The target was an NlpC/P60 domain-containing protein from Bacillales.

Target sequence: MRKVVLSLFMAGLLAMGAGAAHAAENTTLEEVVDDLYGVPYKSSGTSKKGFDCSGFTRYVFDALGVDLPHNSASQYEYGTEVARKDLQPGDLVFFNTNGRSISHVGIYIGDGTFVHSESGRGVVNTKLNDPYYWSKRFVGAKRISSPVLEAKADTPKKENAVQAASLPENQPKKK

Starting binder sequence: QPSYSFYIARADGYVIIVLRNDNNELLSAIAMPREDAEEVIRDVREDARENGWSVEEMPEEEAERSYREHYER

All structures and effects on binding described here were computed, and none was measured.

The first design changed Y to R at position 4, H to Y at position 70 and Y to M at position 71 of the binder, and the calculation favored it over the starting sequence. In the second helix, M71 still lay against target N125, T126 and K127, but gave up the tyrosine's contact with target T113 and its hydrogen bond to the K127 backbone. Binder Y70 rested on target K127 as the histidine had, and position 4 made no lasting contact either way. These contacts did not explain the gain. The design became the reference, the sequence on which further substitutions were made and judged.

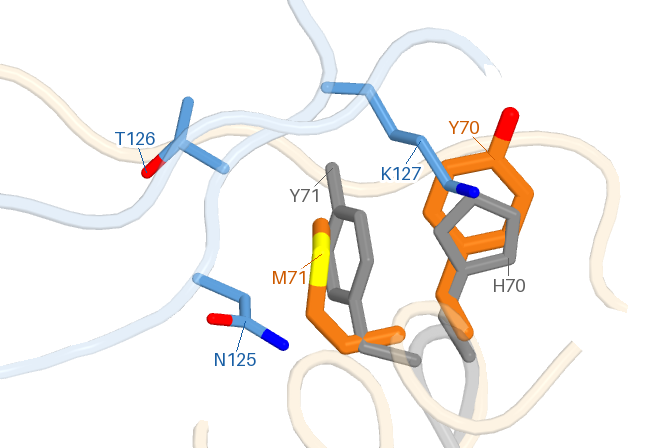
Y to M at position 71 and H to Y at position 70 are overlaid in the new pose near target N125, T126 and K127, with old side chains gray, new ones orange and target residues blue. Only one of the repeated predictions is pictured each time, with dashes for its possible hydrogen bonds; the text counts only contacts that most of the models share.

Changing I to V at position 30 was predicted to be helpful. Both side chains, on the binder's third strand, touched target D130. Valine keeps the branched shape that suits a strand and is one carbon smaller, so it may have fitted more easily against this target loop. V30 was carried forward.

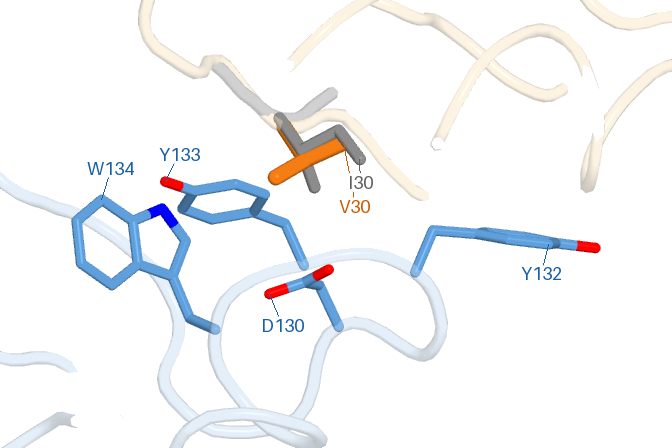
I to V at position 30 is shown with target D130, Y132, Y133 and W134.

A design with D to L at position 47, Y to D at position 70 and M to Y at position 71 came out far behind in the prediction. It could not be placed reliably on the target. In the reference, binder D47 hydrogen-bonded to target Y132, which a leucine side chain cannot do, and binder Y70 offered target K127 a broad ring that aspartate lacks. Either loss may have contributed.

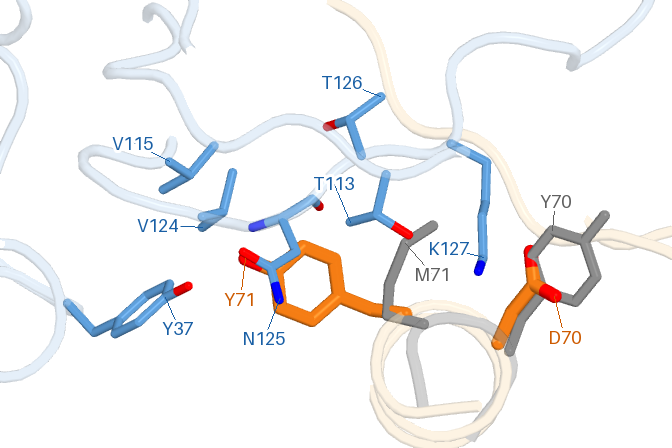
M to Y at position 71 and Y to D at position 70 are laid onto the earlier pose near target N125, T126 and K127.

For V to L at position 44, the predicted effect was strongly negative. This residue of the first helix still met target Y132, but the binder shifted, its D43 lost a salt bridge to target K136, and its D47 lost both packing and a hydrogen bond with Y132. The longer side chain probably pushed the helix away from these partners, so V44 stayed.

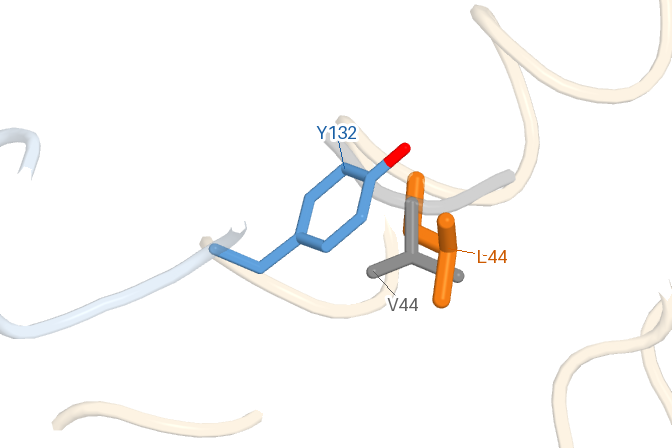
V to L at position 44 is shown beside target Y132, with the old binder laid onto the new pose.

Together, F to Y at position 6 and M to G at position 32 were heavily disfavored by the calculation, and no dependable bound structure emerged. Binder F6 had rested against target Y132, and binder M32 against target Y133. Glycine removes that packing and tends to destabilize strands, while the added hydroxyl at position 6 may have been hard to bury.

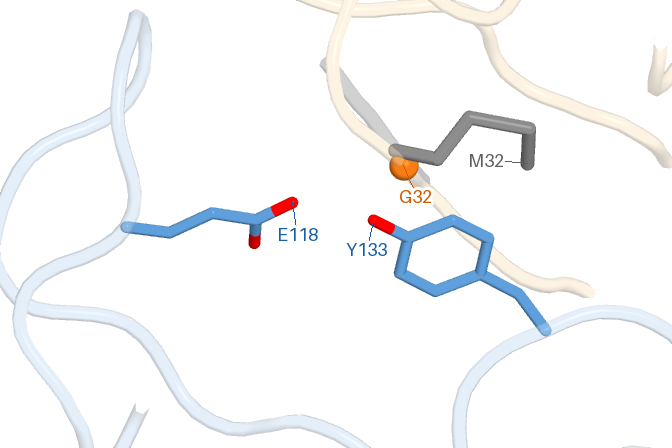
M to G at position 32 is laid onto the earlier pose near target E118 and Y133.

The next design combined Y to W at position 14, V to I at position 30 and M to V at position 32, and was far inferior by the score. Its placement was uncertain. Besides undoing the earlier gain at position 30, it put a larger ring where binder Y14 had met target G120 and R121, and shortened the side chain that had reached target Y133. Crowding and lost reach were both plausible causes.

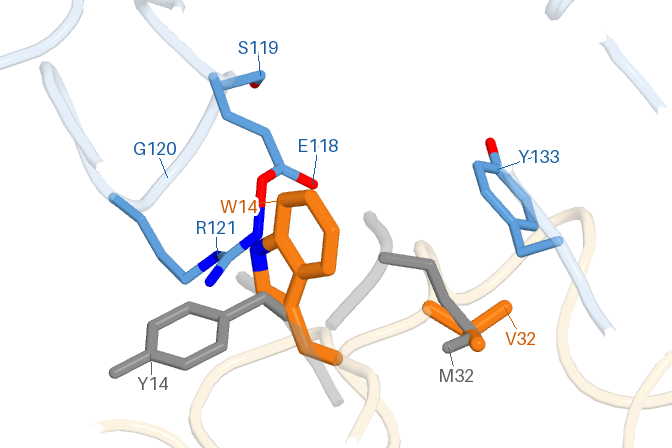
Y to W at position 14 and M to V at position 32 appear with target G120, R121 and Y133.

Substituting D to Q at position 36 and Y to R at position 67 was predicted to be very harmful. Binder Y67 had hydrogen-bonded to target R121, T126 and the backbone of N125. Arginine lost those bonds and brought its positive charge close to that of R121. Binder Q36 still touched target Y133, but exchanged the hydrogen bond to it for one to the target T97 backbone, and the binder moved. Repulsion and lost bonds probably both counted.

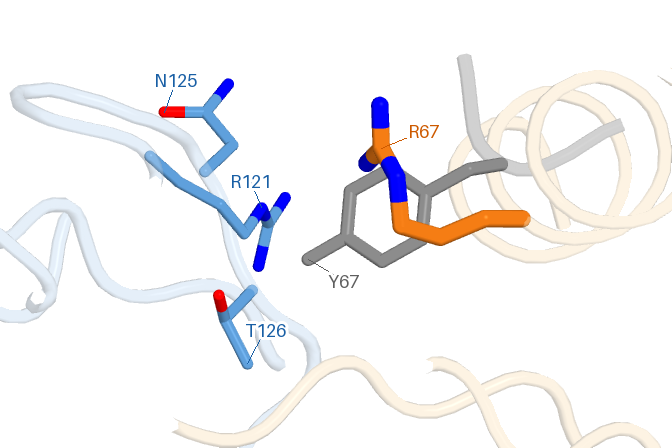
Y to R at position 67 is shown with target R121, N125 and T126.

With Y to M at position 14, V to A at position 40 and D to A at position 47, the design fell far behind the reference in the prediction. No trustworthy complex was obtained. The substitutions removed the ring beside target G120 and R121 and the carboxylate bonded to target Y132. Binder V40 had only grazed target Y132 and Y133, although its share of the loss could not be separated.

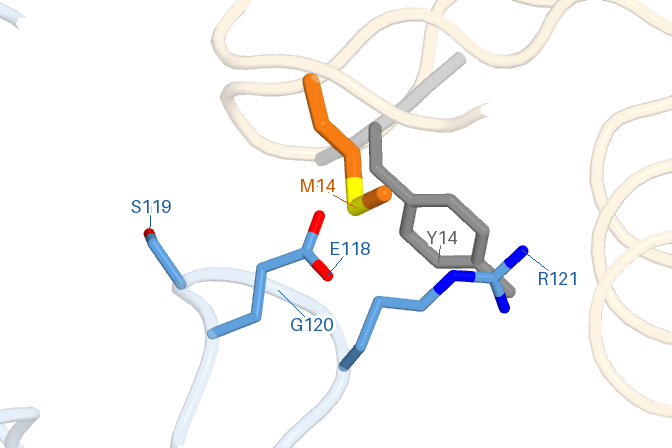
Y to M at position 14 is shown beside target E118, S119, G120 and R121.

On its own, M to Q at position 71 was strongly disfavored by the calculation. Glutamine kept contact with target T126 and gained a hydrogen bond to the target K127 backbone, but lost methionine's packing against N125 and K127. This suggested that nonpolar coverage of the target strand was worth more here than the added bond.

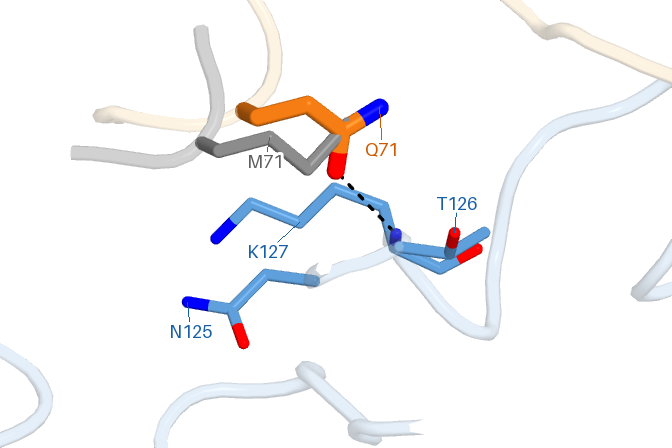
M to Q at position 71 appears against target N125, T126 and K127.

The combination of Y to K at position 14, D to N at position 43 and V to L at position 44 had a large negative predicted effect, and its binding geometry was unresolved. Lysine would have placed a positive charge near target R121, and neutral asparagine could not keep the salt bridge to target K136. Binder L44 had already fared badly alone, so the cost of the other two remained unknown.

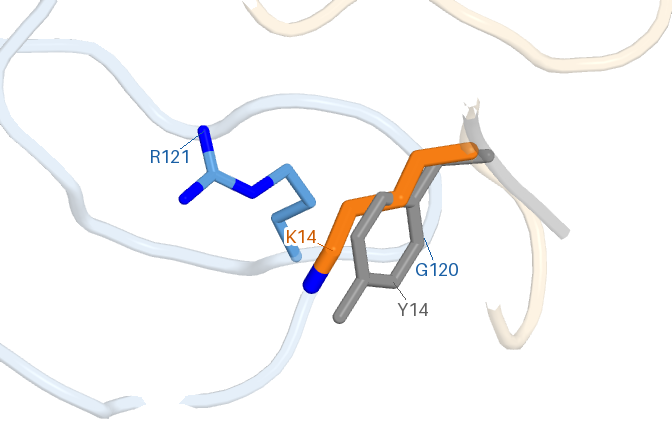
Y to K at position 14 is laid onto the earlier pose beside target G120 and R121.

A design carrying G to D at position 13 and S to L at position 28 came out ahead in the prediction. Binder S28, on the third strand, had made no consistent contact, whereas leucine reached target D130, P131 and Y132 as the binder settled into a shifted position. Binder D13, in a loop, only brushed target G120. Leucine suits the nonpolar faces of proline and tyrosine, which offered a plausible explanation, though it was not tested alone. Both substitutions entered the reference.

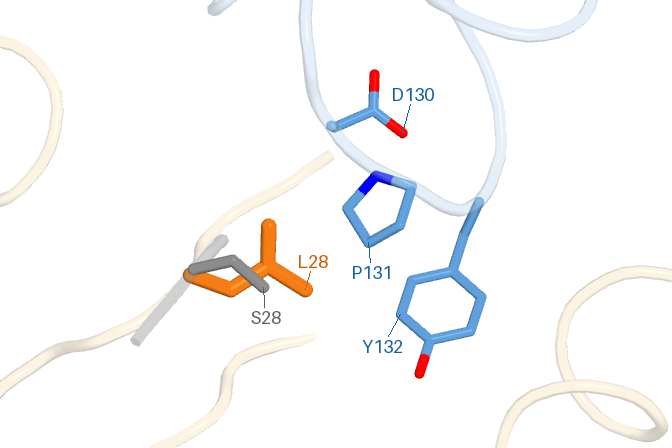
S to L at position 28 is shown with target D130, P131 and Y132.

Changing D to I at position 13, L to A at position 28 and A to E at position 31 gave a design much inferior by the score. Binder I13 lay against target G120, but A28 no longer reached the target. Binder E31 kept its contact with target R121 and its backbone hydrogen bond to target W134, while bringing a negative charge near target E118. Elsewhere, binder D47 lost its packing with target Y132, and binder Y67 its hydrogen bonds to target R121 and T126. Lost contacts and repulsion likely outweighed any gain in the loop.

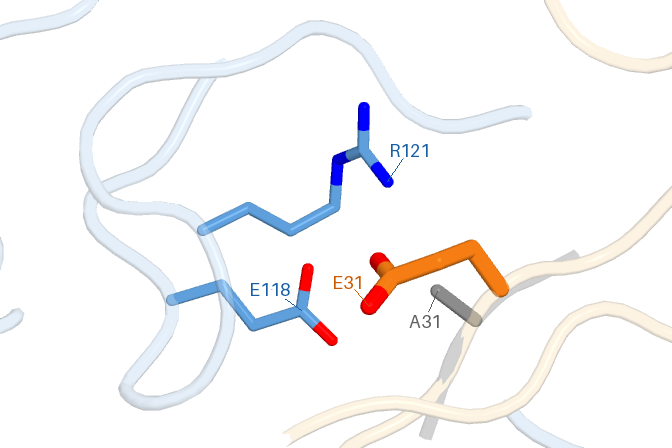
A to E at position 31 is shown near target E118 and R121.

The calculation favored the design with Q to S at position 1, N to R at position 23 and R to Q at position 73. All were in binder loops. Positions 1 and 23 had no persistent target contact before or after, and Q73 lost the arginine's glancing contact with target D111 and K127. The contacts did not account for the result, and all three substitutions were carried forward.

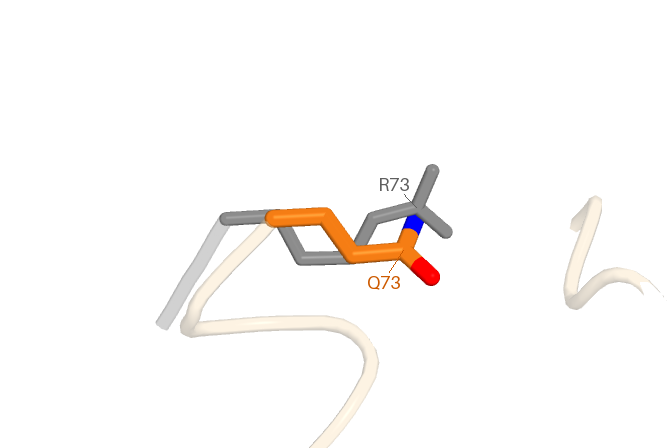
R to Q at position 73 is shown, with no target residue near enough to draw.

Pairing Y to I at position 67 with M to Y at position 71 was predicted to be severely harmful. Binder I67 still touched target R121 but made none of the tyrosine's hydrogen bonds, and binder E64 lost its salt bridge to R121. Binder Y71 kept the packing along the target strand and added a bond to the backbone of target K127. That apparently could not offset the damaged polar network around R121.

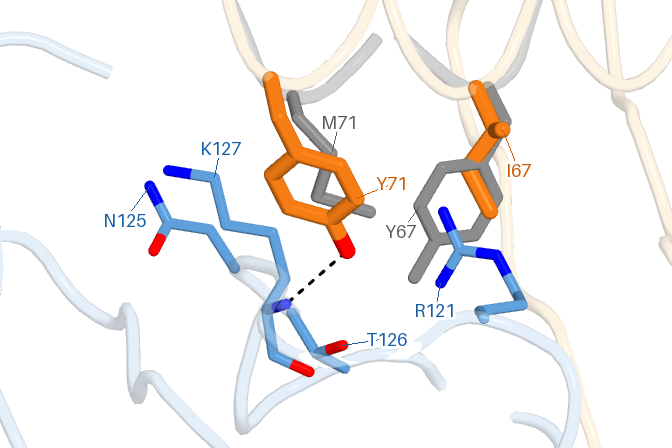
M to Y at position 71 and Y to I at position 67 appear with target R121, N125, T126 and K127.

V to R at position 30, A to L at position 31 and V to M at position 40 together left the design far behind in the prediction. It found no reliable position on the target. In the reference, these residues had contacted target D130, R121 and Y132, respectively. Each replacement was larger, so crowding may have overridden any attraction between the new arginine and D130.

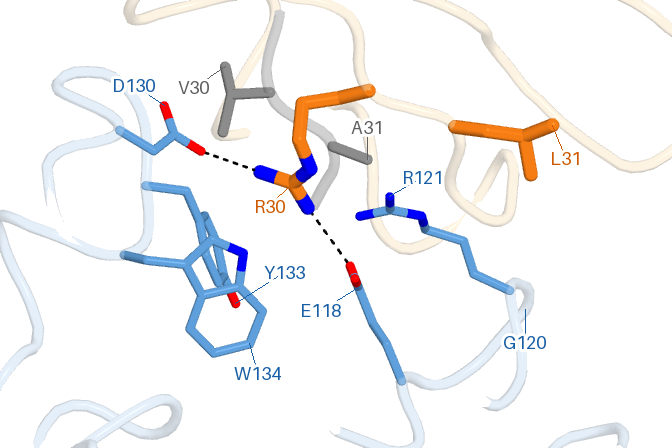
V to R at position 30 and A to L at position 31 are shown near target E118, R121, D130 and W134.

For L to I at position 28, A to W at position 31 and P to G at position 33, the predicted effect was sharply negative. Binder I28 touched only target P131, and G33 lost the proline's contact with target Y133. Binder W31 spread over target E118 and R121, but the backbone bond to target W134 disappeared. Binder Y14 also left target G120 and R121, and binder D43 left target Y132. The bulky indole may have wedged the surfaces apart.

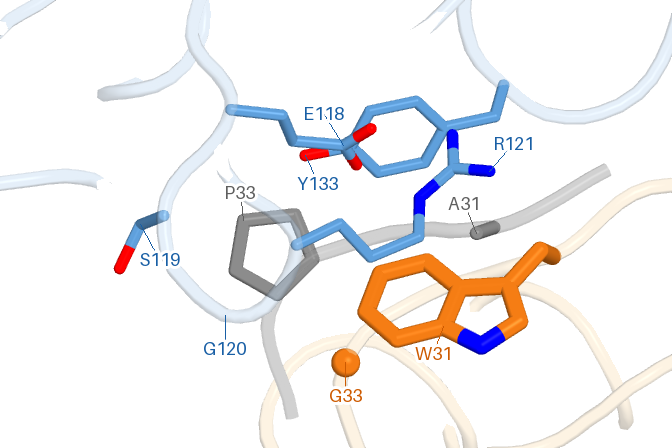
A to W at position 31 and P to G at position 33 appear with target E118, R121 and Y133.

A design with V to R at position 30, A to S at position 31 and E to K at position 64 was greatly inferior by the score, and its bound arrangement was uncertain. Lysine reversed the charge that had paired with target R121, while arginine put a long side chain where the compact valine had been preferred to isoleucine. Either could have been costly, and the serine's effect was not isolated.

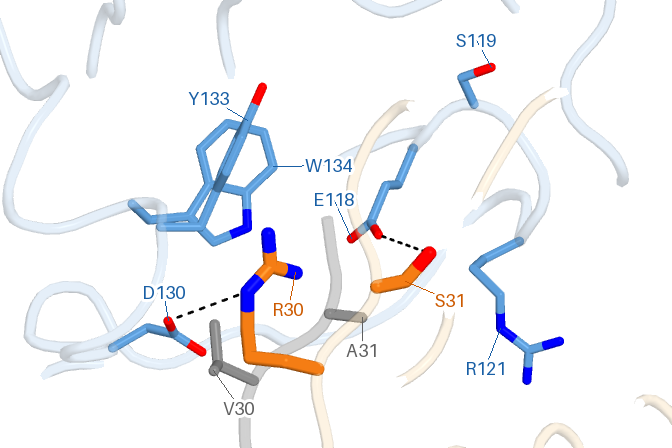
V to R at position 30 and A to S at position 31 are shown with target R121, D130 and W134.

Combining A to W at position 31, D to L at position 43 and Y to W at position 70 was strongly disfavored by the calculation. Binder W31 touched target R121 but again lacked the backbone bond to target W134. Binder L43 lay against target K136 without the salt bridge or the contact with target Y132, while binder W70 stayed on target K127. The binder shifted, its Y14 left target G120 and R121, and its E64 lost the salt bridge to R121. The losses shared by both designs containing W31 suggested too little room for tryptophan.

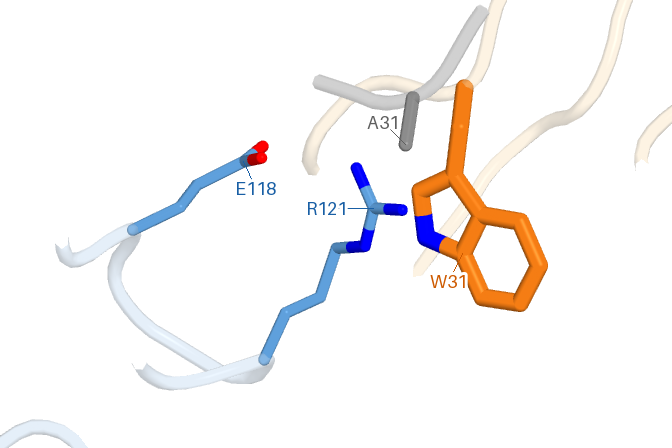
A to W at position 31 is shown beside target E118 and R121.

The best design overall was the reference carrying S1, R4, D13, R23, L28, V30, Y70, M71 and Q73. It came out far ahead of the starting binder in the prediction, and its interface was modelled with confidence.

Final binder sequence: SPSRSFYIARADDYVIIVLRNDRNELLLAVAMPREDAEEVIRDVREDARENGWSVEEMPEEEAERSYREYMEQ

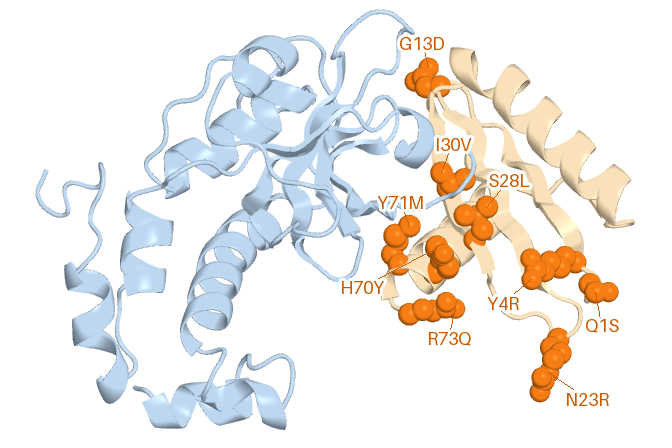
The whole final complex is shown with the target pale blue, the binder pale orange and side chains that differ from the start as orange spheres.

The predictions favored a binder that surrounded target Y132 and Y133 with closely fitted nonpolar side chains: F6, L28, V40 and V44 against the first, and M32 and P33 against the second. Acidic residues on the binder's first helix bordered this patch. D47 and D36 hydrogen-bonded to the two tyrosines, while D43 and E39 paired with target K136 and R137. On the third strand, the preferred residues were a compact V30 beside target D130 and a small A31, whose backbone bonded to target W134. Around target R121, the favored binder supplied an aromatic Y14, an acidic E64 and a hydrogen-bonding Y67, with Y70 on target K127 and a nonpolar M71 along target N125 to K127.

The clearest things to avoid, each tested alone, were the longer leucine at binder position 44 and polar glutamine at position 71. With less certainty, because they came in combinations, the predictions also disfavored bulk or negative charge at position 31, arginine at position 30, smaller side chains at positions 28 and 32, replacement of Y14 or Y67, loss of the acids at positions 36, 43 and 47, and positive charge near target R121.